The target is a bacterial GatB/YqeY domain-containing protein. Its site is a mostly helical surface, with many lysines and arginines around small and nonpolar residues.

Target sequence: MNLFDTISDEIKKAMLARDKVRLEALRGVKKEFLEAKTAKGASDELSDETATAILQKMVKQRKDSAEIYTTQGRADLAADELAQLRVIQEFLPAQLSSEELESAVQSIITETGAQSIKDMGKVMGVATRQLAGKAEGRAISEMVKKLLA

The starting binder, a helical minibinder of 64 residues: SDDDDEAEWKADFLRGLIAEVRRAKRDGRDFRGTVLRAAYYVAGFFPDATLRRFERIVRRIEAQ

Computed backbone of the complex, before any changes:
Amino acid sequence: MNLFDTISDEIKKAMLARDKVRLEALRGVKKEFLEAKTAKGASDELSDETATAILQKMVKQRKDSAEIYTTQGRADLAADELAQLRVIQEFLPAQLSSEELESAVQSIITETGAQSIKDMGKVMGVATRQLAGKAEGRAISEMVKKLLA
Amino acid sequence: SDDDDEAEWKADFLRGLIAEVRRAKRDGRDFRGTVLRAAYYVAGFFPDATLRRFERIVRRIEAQ
Repeated sequence: MNLFDTISDEIKKAMLARDKVRLEALRGVKKEFLEAKTAKGASDELSDETATAILQKMVKQRKDSAEIYTTQGRADLAADELAQLRVIQEFLPAQLSSEELESAVQSIITETGAQSIKDMGKVMGVATRQLAGKAEGRAISEMVKKLLA
Repeated sequence: SDDDDEAEWKADFLRGLIAEVRRAKRDGRDFRGTVLRAAYYVAGFFPDATLRRFERIVRRIEAQ
């Protein structure tokens, strides 16, 4: 069952359970998935890779908003964002450990023939494709810098 | 310097992201998904002005 169908099933469960927070988060996800699925130039199917990229974007947005609300002294609004973030995170793959990320980035460096920081853009292009959803972009960039140093 | 090195690799990275969007359009395969993934990384690594420029480039590619 792909992520699009899974989200639709989870919406039905959240409705039956009367879980308003979960329902709101899942409806937001389905809206984003539908926009991507029906956009001009989209394929007929929403790939799990694309769905994962959407989820990662949504998590980042909620995290950034929560940080802004915290800075503004609005802990109530920050908590709302984090509650939605936690629902969305349920559908992301398990994040790589530091050791797993290091091994993956080292393999990509070897595969691309990268030798120095001048090659980092090439490494980042490959890494962000291969590790999409499994590590934050900043974590990837910091690991690449470490290993190319 | 470290600032020059960072600017250089970020420029290469951005070019690669745009190339992926062009390839997706040319091949007729998962264009919207490719754009969304690329936009996620542009927003994470570049100022808002660069994201707006990226969006304009994507619109031109889409219209082709």

All structures and outcomes here come from computer prediction, not laboratory measurement. Each mutant is compared with its parent, the best design so far.

## Position 40

Does Y40D make binding tighter or looser? Far looser, the prediction says. The binder's Tyr40, on its second helix, lies against target Gln56, Lys57 and Lys60, while the mutant has no reliable placement. Aspartate complements lysine in charge, but probably cannot replace the ring's broad contact with these long side chains.

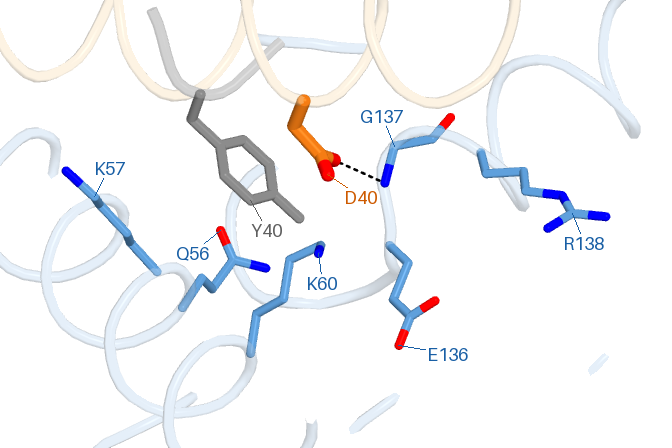
Y40D near target Gln56, Lys57 and Lys60, with the old side chain gray, the new one orange and target residues blue. Only one of the repeated predictions is pictured each time, with dashes for its possible hydrogen bonds; the text counts only contacts that most of the models share.

## Positions 20, 40 and 41

Do E20R, Y40Q and Y41R damage the interface? Yes, predicted binding suffers badly, and no dependable pose emerges. In the parent, binder Glu20 forms a salt bridge with target Arg129, and binder Tyr41 rests on target Thr128, hydrogen bonding to its backbone. Removing both tyrosine rings and adding positive charge near an arginine could each contribute.

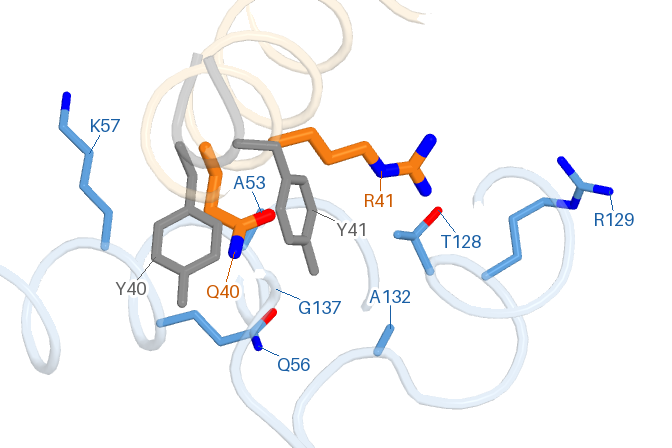
Y40Q and Y41R near target Gln56, Lys57, Thr128 and Arg129.

## Positions 9, 31 and 41

Does binding survive W9Q, F31N and Y41T intact? No, it is predicted to weaken greatly. In the parent, the first helix's Trp9 covers target Met120, Met124 and Lys145, while binder Phe31 only grazes target Gly41. The mutant cannot be placed with confidence. Smaller polar residues probably sacrifice nonpolar contact, though the three substitutions cannot be judged separately.

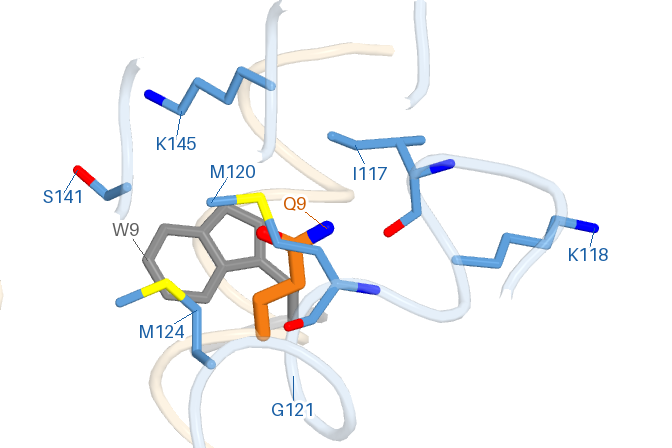
W9Q, laid onto the parent's pose, near target Met120, Met124 and Lys145.

## Position 44

Does G44E weaken binding? No, it is predicted to strengthen it, and this mutant becomes the parent. Binder Gly44, on the second helix, only brushes target Arg138, whereas glutamate forms a salt bridge with target Lys60. That pairing plausibly explains the gain. Elsewhere, binder Arg37 gains a bridge to target Glu49, and binder Tyr41 trades its hydrogen bond for contact with target Gly137.

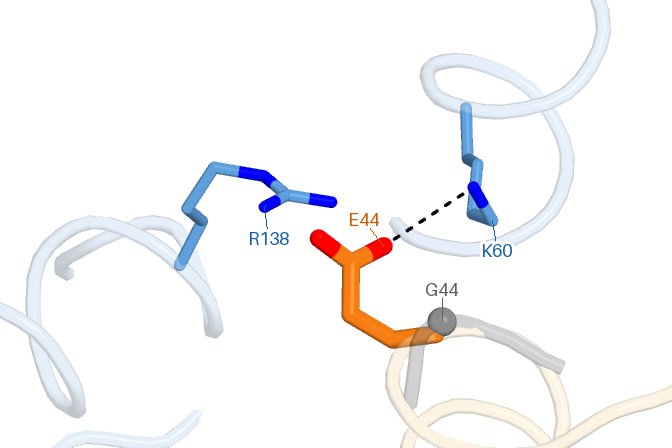
G44E near target Lys60 and Arg138.

## Positions 12, 33 and 41

What do D12Q, G33D and Y41D do to the strength of the complex? They weaken it sharply in the prediction. Binder Gln12 gains hydrogen bonds to the target backbone at Lys118 and Gly121, while binder Asp33 and Asp41 pair with target Lys40 and Arg129, respectively. But the pose shifts, and the ring against target Thr128 and Gly137 is gone. New polar contacts apparently fail to make up for the altered fit.

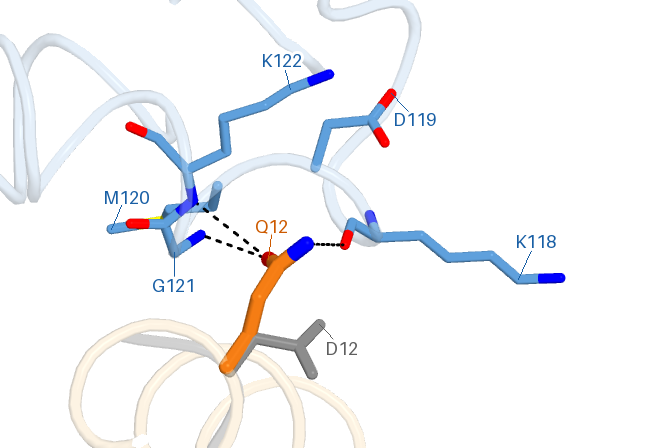
D12Q near target Lys118, Asp119 and Gly121.

## Positions 6, 37 and 44

Is binding tighter or looser with E6A, R37M and E44D? It is computed to be much looser. Binder Ala6 loses a faint contact with target Lys145. Binder Met37 meets target Ala53, Gln56 and Ala132 in place of Glu49 and Arg129. Since binder Asp44 still pairs with target Lys60, that bridge alone evidently cannot sustain the interface.

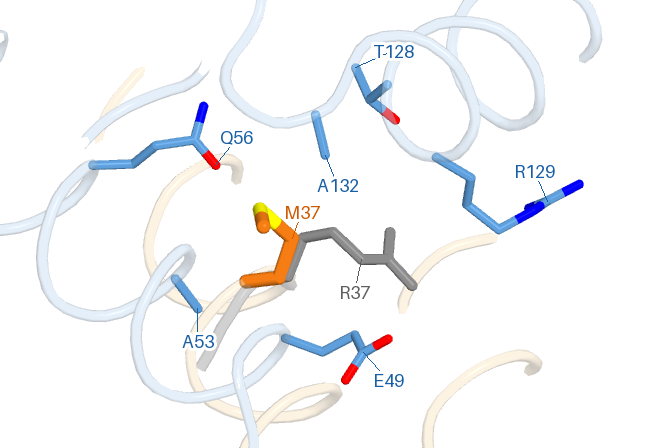
R37M near target Glu49, Ala53, Gln56, Arg129 and Ala132.

## Position 37

Does R37T harm the interface? Yes, binding is expected to suffer, though less severely. From the second helix, binder Arg37 pairs with target Glu49 and lies along target Arg129. Threonine merely skims target Ala53, probably because it lacks both arginine's reach and its charge.

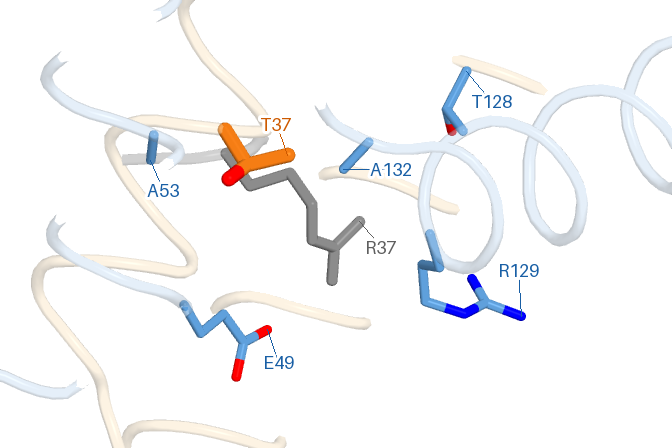
R37T near target Glu49, Ala53 and Arg129.

## Position 44

Does binding come through E44R intact? No, predicted binding falls steeply. The salt bridge to target Lys60 disappears, and the new arginine lies against target Arg138. Exchanging attraction for repulsion in this positive patch is the likely cause.

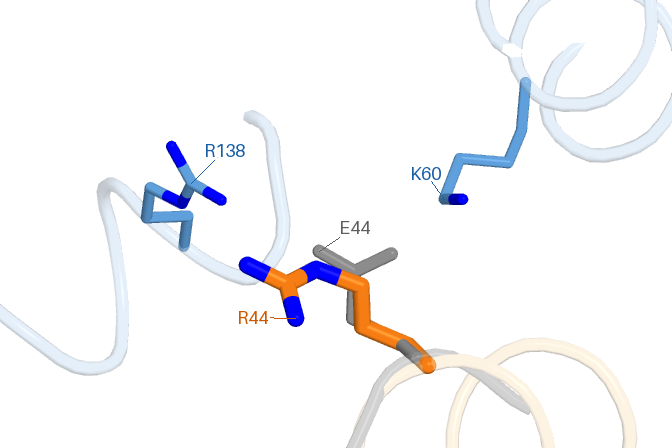
E44R near target Lys60 and Arg138.

## Position 6

Does E6T weaken binding? Yes, according to the prediction. At this position early in the binder's first helix, glutamate and threonine both make only marginal contact with target Lys145, so the contacts do not explain the loss. Removing a negative charge near the lysine may matter.

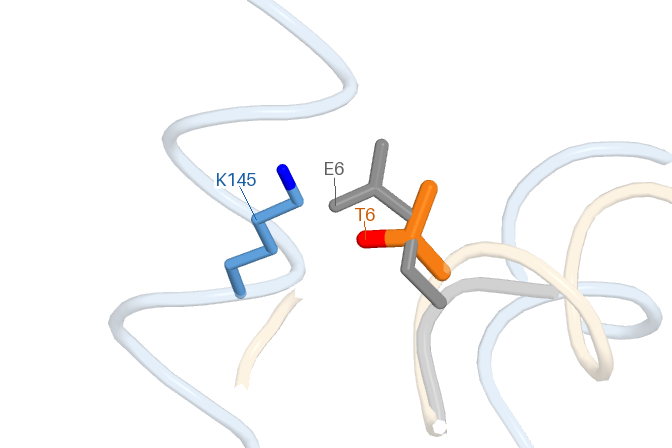
E6T near target Lys145.

## Position 44

What does E44Y do to the complex? It lowers its predicted strength, though less than arginine does. The tyrosine lies against target Lys60, Gly137 and Arg138 and hydrogen bonds to the Arg138 backbone. However, the salt bridge goes, and binder Tyr41 loses contact with target Gly137. Negative charge seems more useful here than added surface.

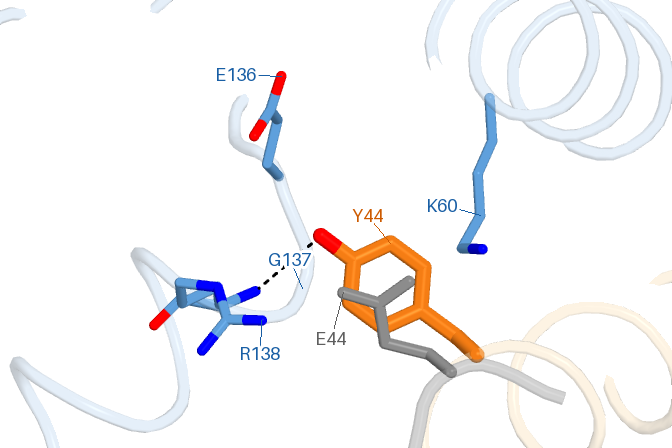
E44Y near target Lys60, Gly137 and Arg138.

## Position 20

Does the E20M mutant bind more tightly or more loosely? Far more loosely, as modelled. Binder Glu20, on the first helix, pairs with target Arg129, which neutral methionine hardly contacts. Binder Asp30, in a loop, also loses its hydrogen bonds to target Ser47 and Thr50. The salt bridge may therefore help position the binder as well as attract it.

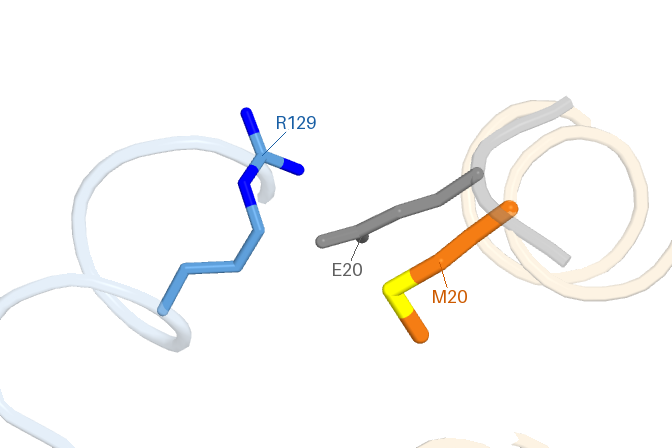
E20M near target Arg129.

## Positions 6, 41 and 62

Do E6H, Y41I and E62I damage the interface? Yes, the predicted damage is severe. Binder His6 and third-helix Ile62 lose slight contacts with target Lys145 and Lys40, respectively. Binder Ile41 only grazes target Thr128 and no longer covers Gly137, and the pose moves. A branched side chain may be a poor stand-in for a flat ring, although the other substitutions could share the blame.

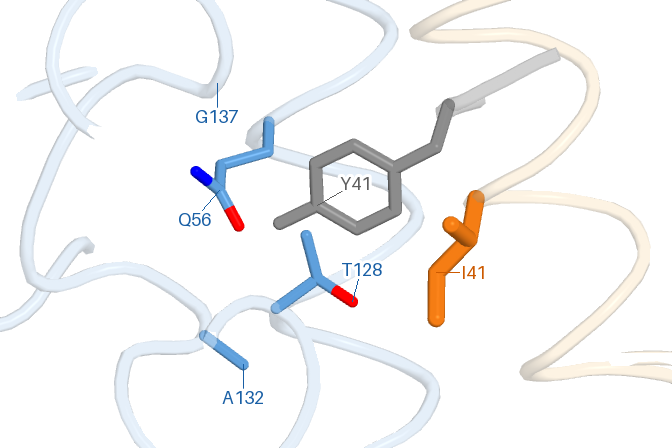
Y41I near target Thr128 and Gly137.

## Position 6

Does binding survive E6L intact? No, it weakens in the prediction. Leucine makes fuller contact with target Lys145 than glutamate does, but binder Arg37 loses its bridge to target Glu49. As with threonine, the missing negative charge is a possible cause, and extra nonpolar contact does not appear to compensate.

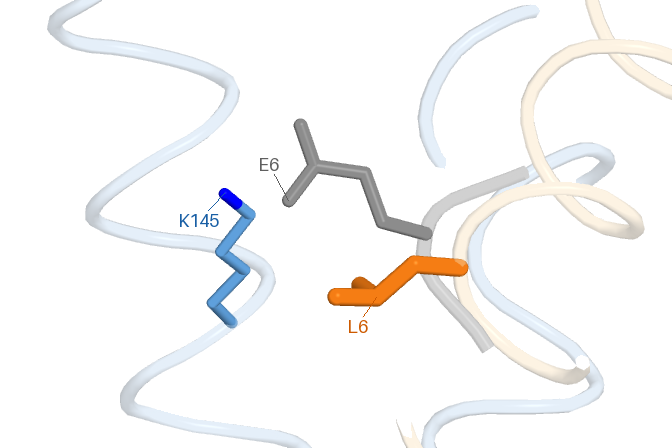
E6L near target Lys145.

## Positions 20, 37 and 41

Do E20M, R37Y and Y41H weaken binding? Yes, they are predicted to weaken it greatly. The binder loses the side chains that pair with target Arg129 and Glu49, along with the tyrosine on target Thr128, and no trustworthy pose results. E20M alone already causes a large predicted loss, so this says little about the other two substitutions.

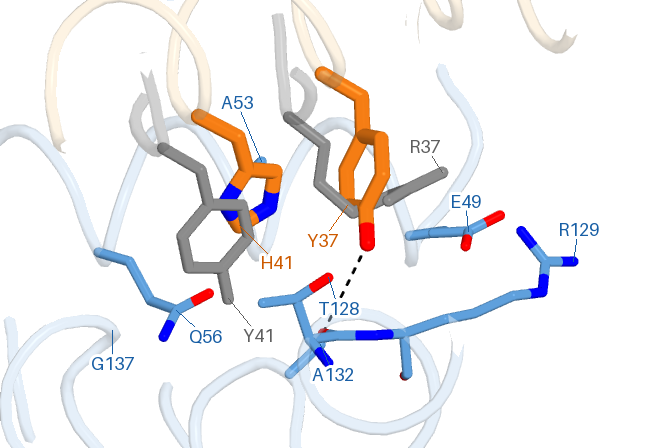
R37Y and Y41H near target Glu49, Thr128, Arg129 and Gly137.

## Positions 32, 34 and 41

What do R32Q, T34L and Y41F do to the complex? They reduce its computed strength. Binder Gln32 hydrogen bonds to the backbone of target Ala36, which the arginine lay against, and binder Leu34 loses a light contact with target Glu49. Binder Phe41 still covers target Thr128 and Gly137 and adds Ala132, but binder Asp30 loses its bond to target Thr50. Keeping a six-membered ring may explain why the loss is milder than in the other mutants at position 41, though none isolates it.

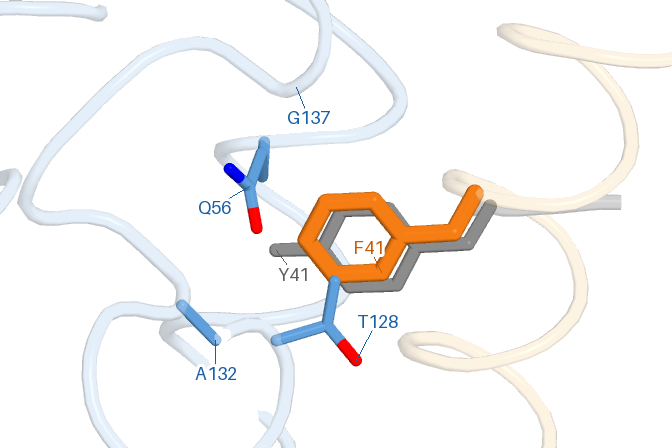
Y41F near target Thr128, Ala132 and Gly137.

## Positions 20, 44 and 45

Do E20R, E44F and F45Y tighten or loosen binding? They are expected to loosen it drastically, with no credible pose. Both glutamates that pair with target Arg129 and Lys60 are gone, a plausible cause. Binder Phe45, which sits against target Met124, Gly137 and Ser141, also gains a hydroxyl whose own effect is unknown.

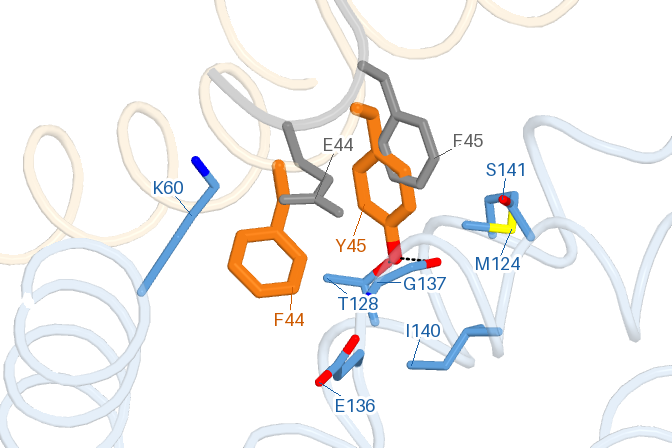
F45Y and E44F near target Lys60, Met124, Gly137 and Ser141.

## Positions 13, 39 and 43

Do F13L, A39E and A43S damage the interface? No, predicted binding benefits, and all three are carried forward. Binder Leu13 keeps phenylalanine's contact with target Met124 but gives up Gly125 and Thr128. Where neither alanine had a steady partner, binder Glu39 pairs with target Lys57 and binder Ser43 brushes target Lys60.

Binder Arg37 also exchanges its bridge to target Glu49 for a hydrogen bond to the target backbone at Thr128, and binder Tyr40 gains one at Gly137. The new charge pair is an appealing explanation, but no substitution is tested alone.

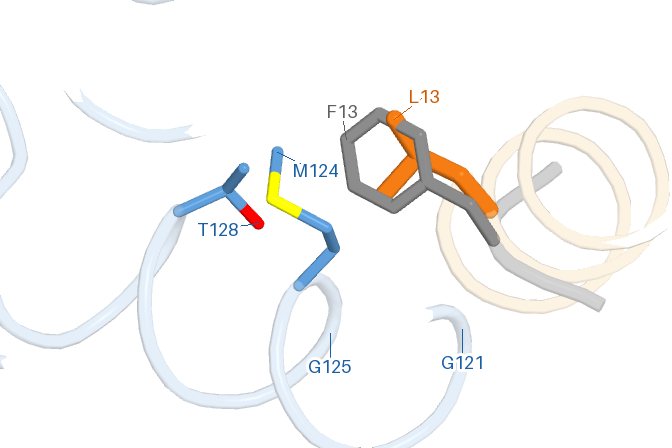
F13L near target Met124, Gly125 and Thr128.

## The resulting design

This last mutant is the best overall. It carries F13L, A39E, A43S and G44E, has a confidently modelled interface, and is predicted to bind far better than the starting design.

Its sequence: SDDDDEAEWKADLLRGLIAEVRRAKRDGRDFRGTVLRAEYYVSEFFPDATLRRFERIVRRIEAQ

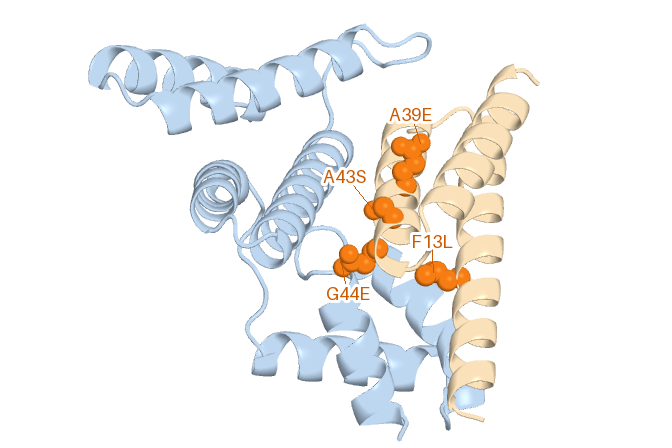
The final complex, with the target pale blue, the binder pale orange and side chains that differ from the start shown as orange spheres.

## What does this target want from a binder?

The predictions favor nonpolar contact bordered by acidic side chains. The binder's Trp9, Leu13 and Phe45 gather around target Met124, and binder Leu36 meets target Ile54, though their individual contributions are untested. Binder position 40 favors a broad ring against target Gln56, Lys57 and Lys60. Position 41 appears to favor one against target Thr128 and Gly137, on evidence from combined substitutions only.

Glutamate is favored at binder positions 6, 20 and 44, which in the final model pair with target Lys145, Arg129 and Lys60, respectively. Binder Glu39 with target Lys57, and binder Asp5 with target Lys118, fit the same pattern. Binder position 37 does best with arginine among the residues tried, perhaps for its reach and hydrogen bonding, since its bridge to target Glu49 is absent from the best design.

The predictions argue against positive charge at binder position 44, neutral replacements at 6, 20 and 44, and shortening the side chains at 37 and 40. Acidic residues seem to help where they add a charge pair while leaving the aromatic contacts of binder Tyr40 and Tyr41 in place.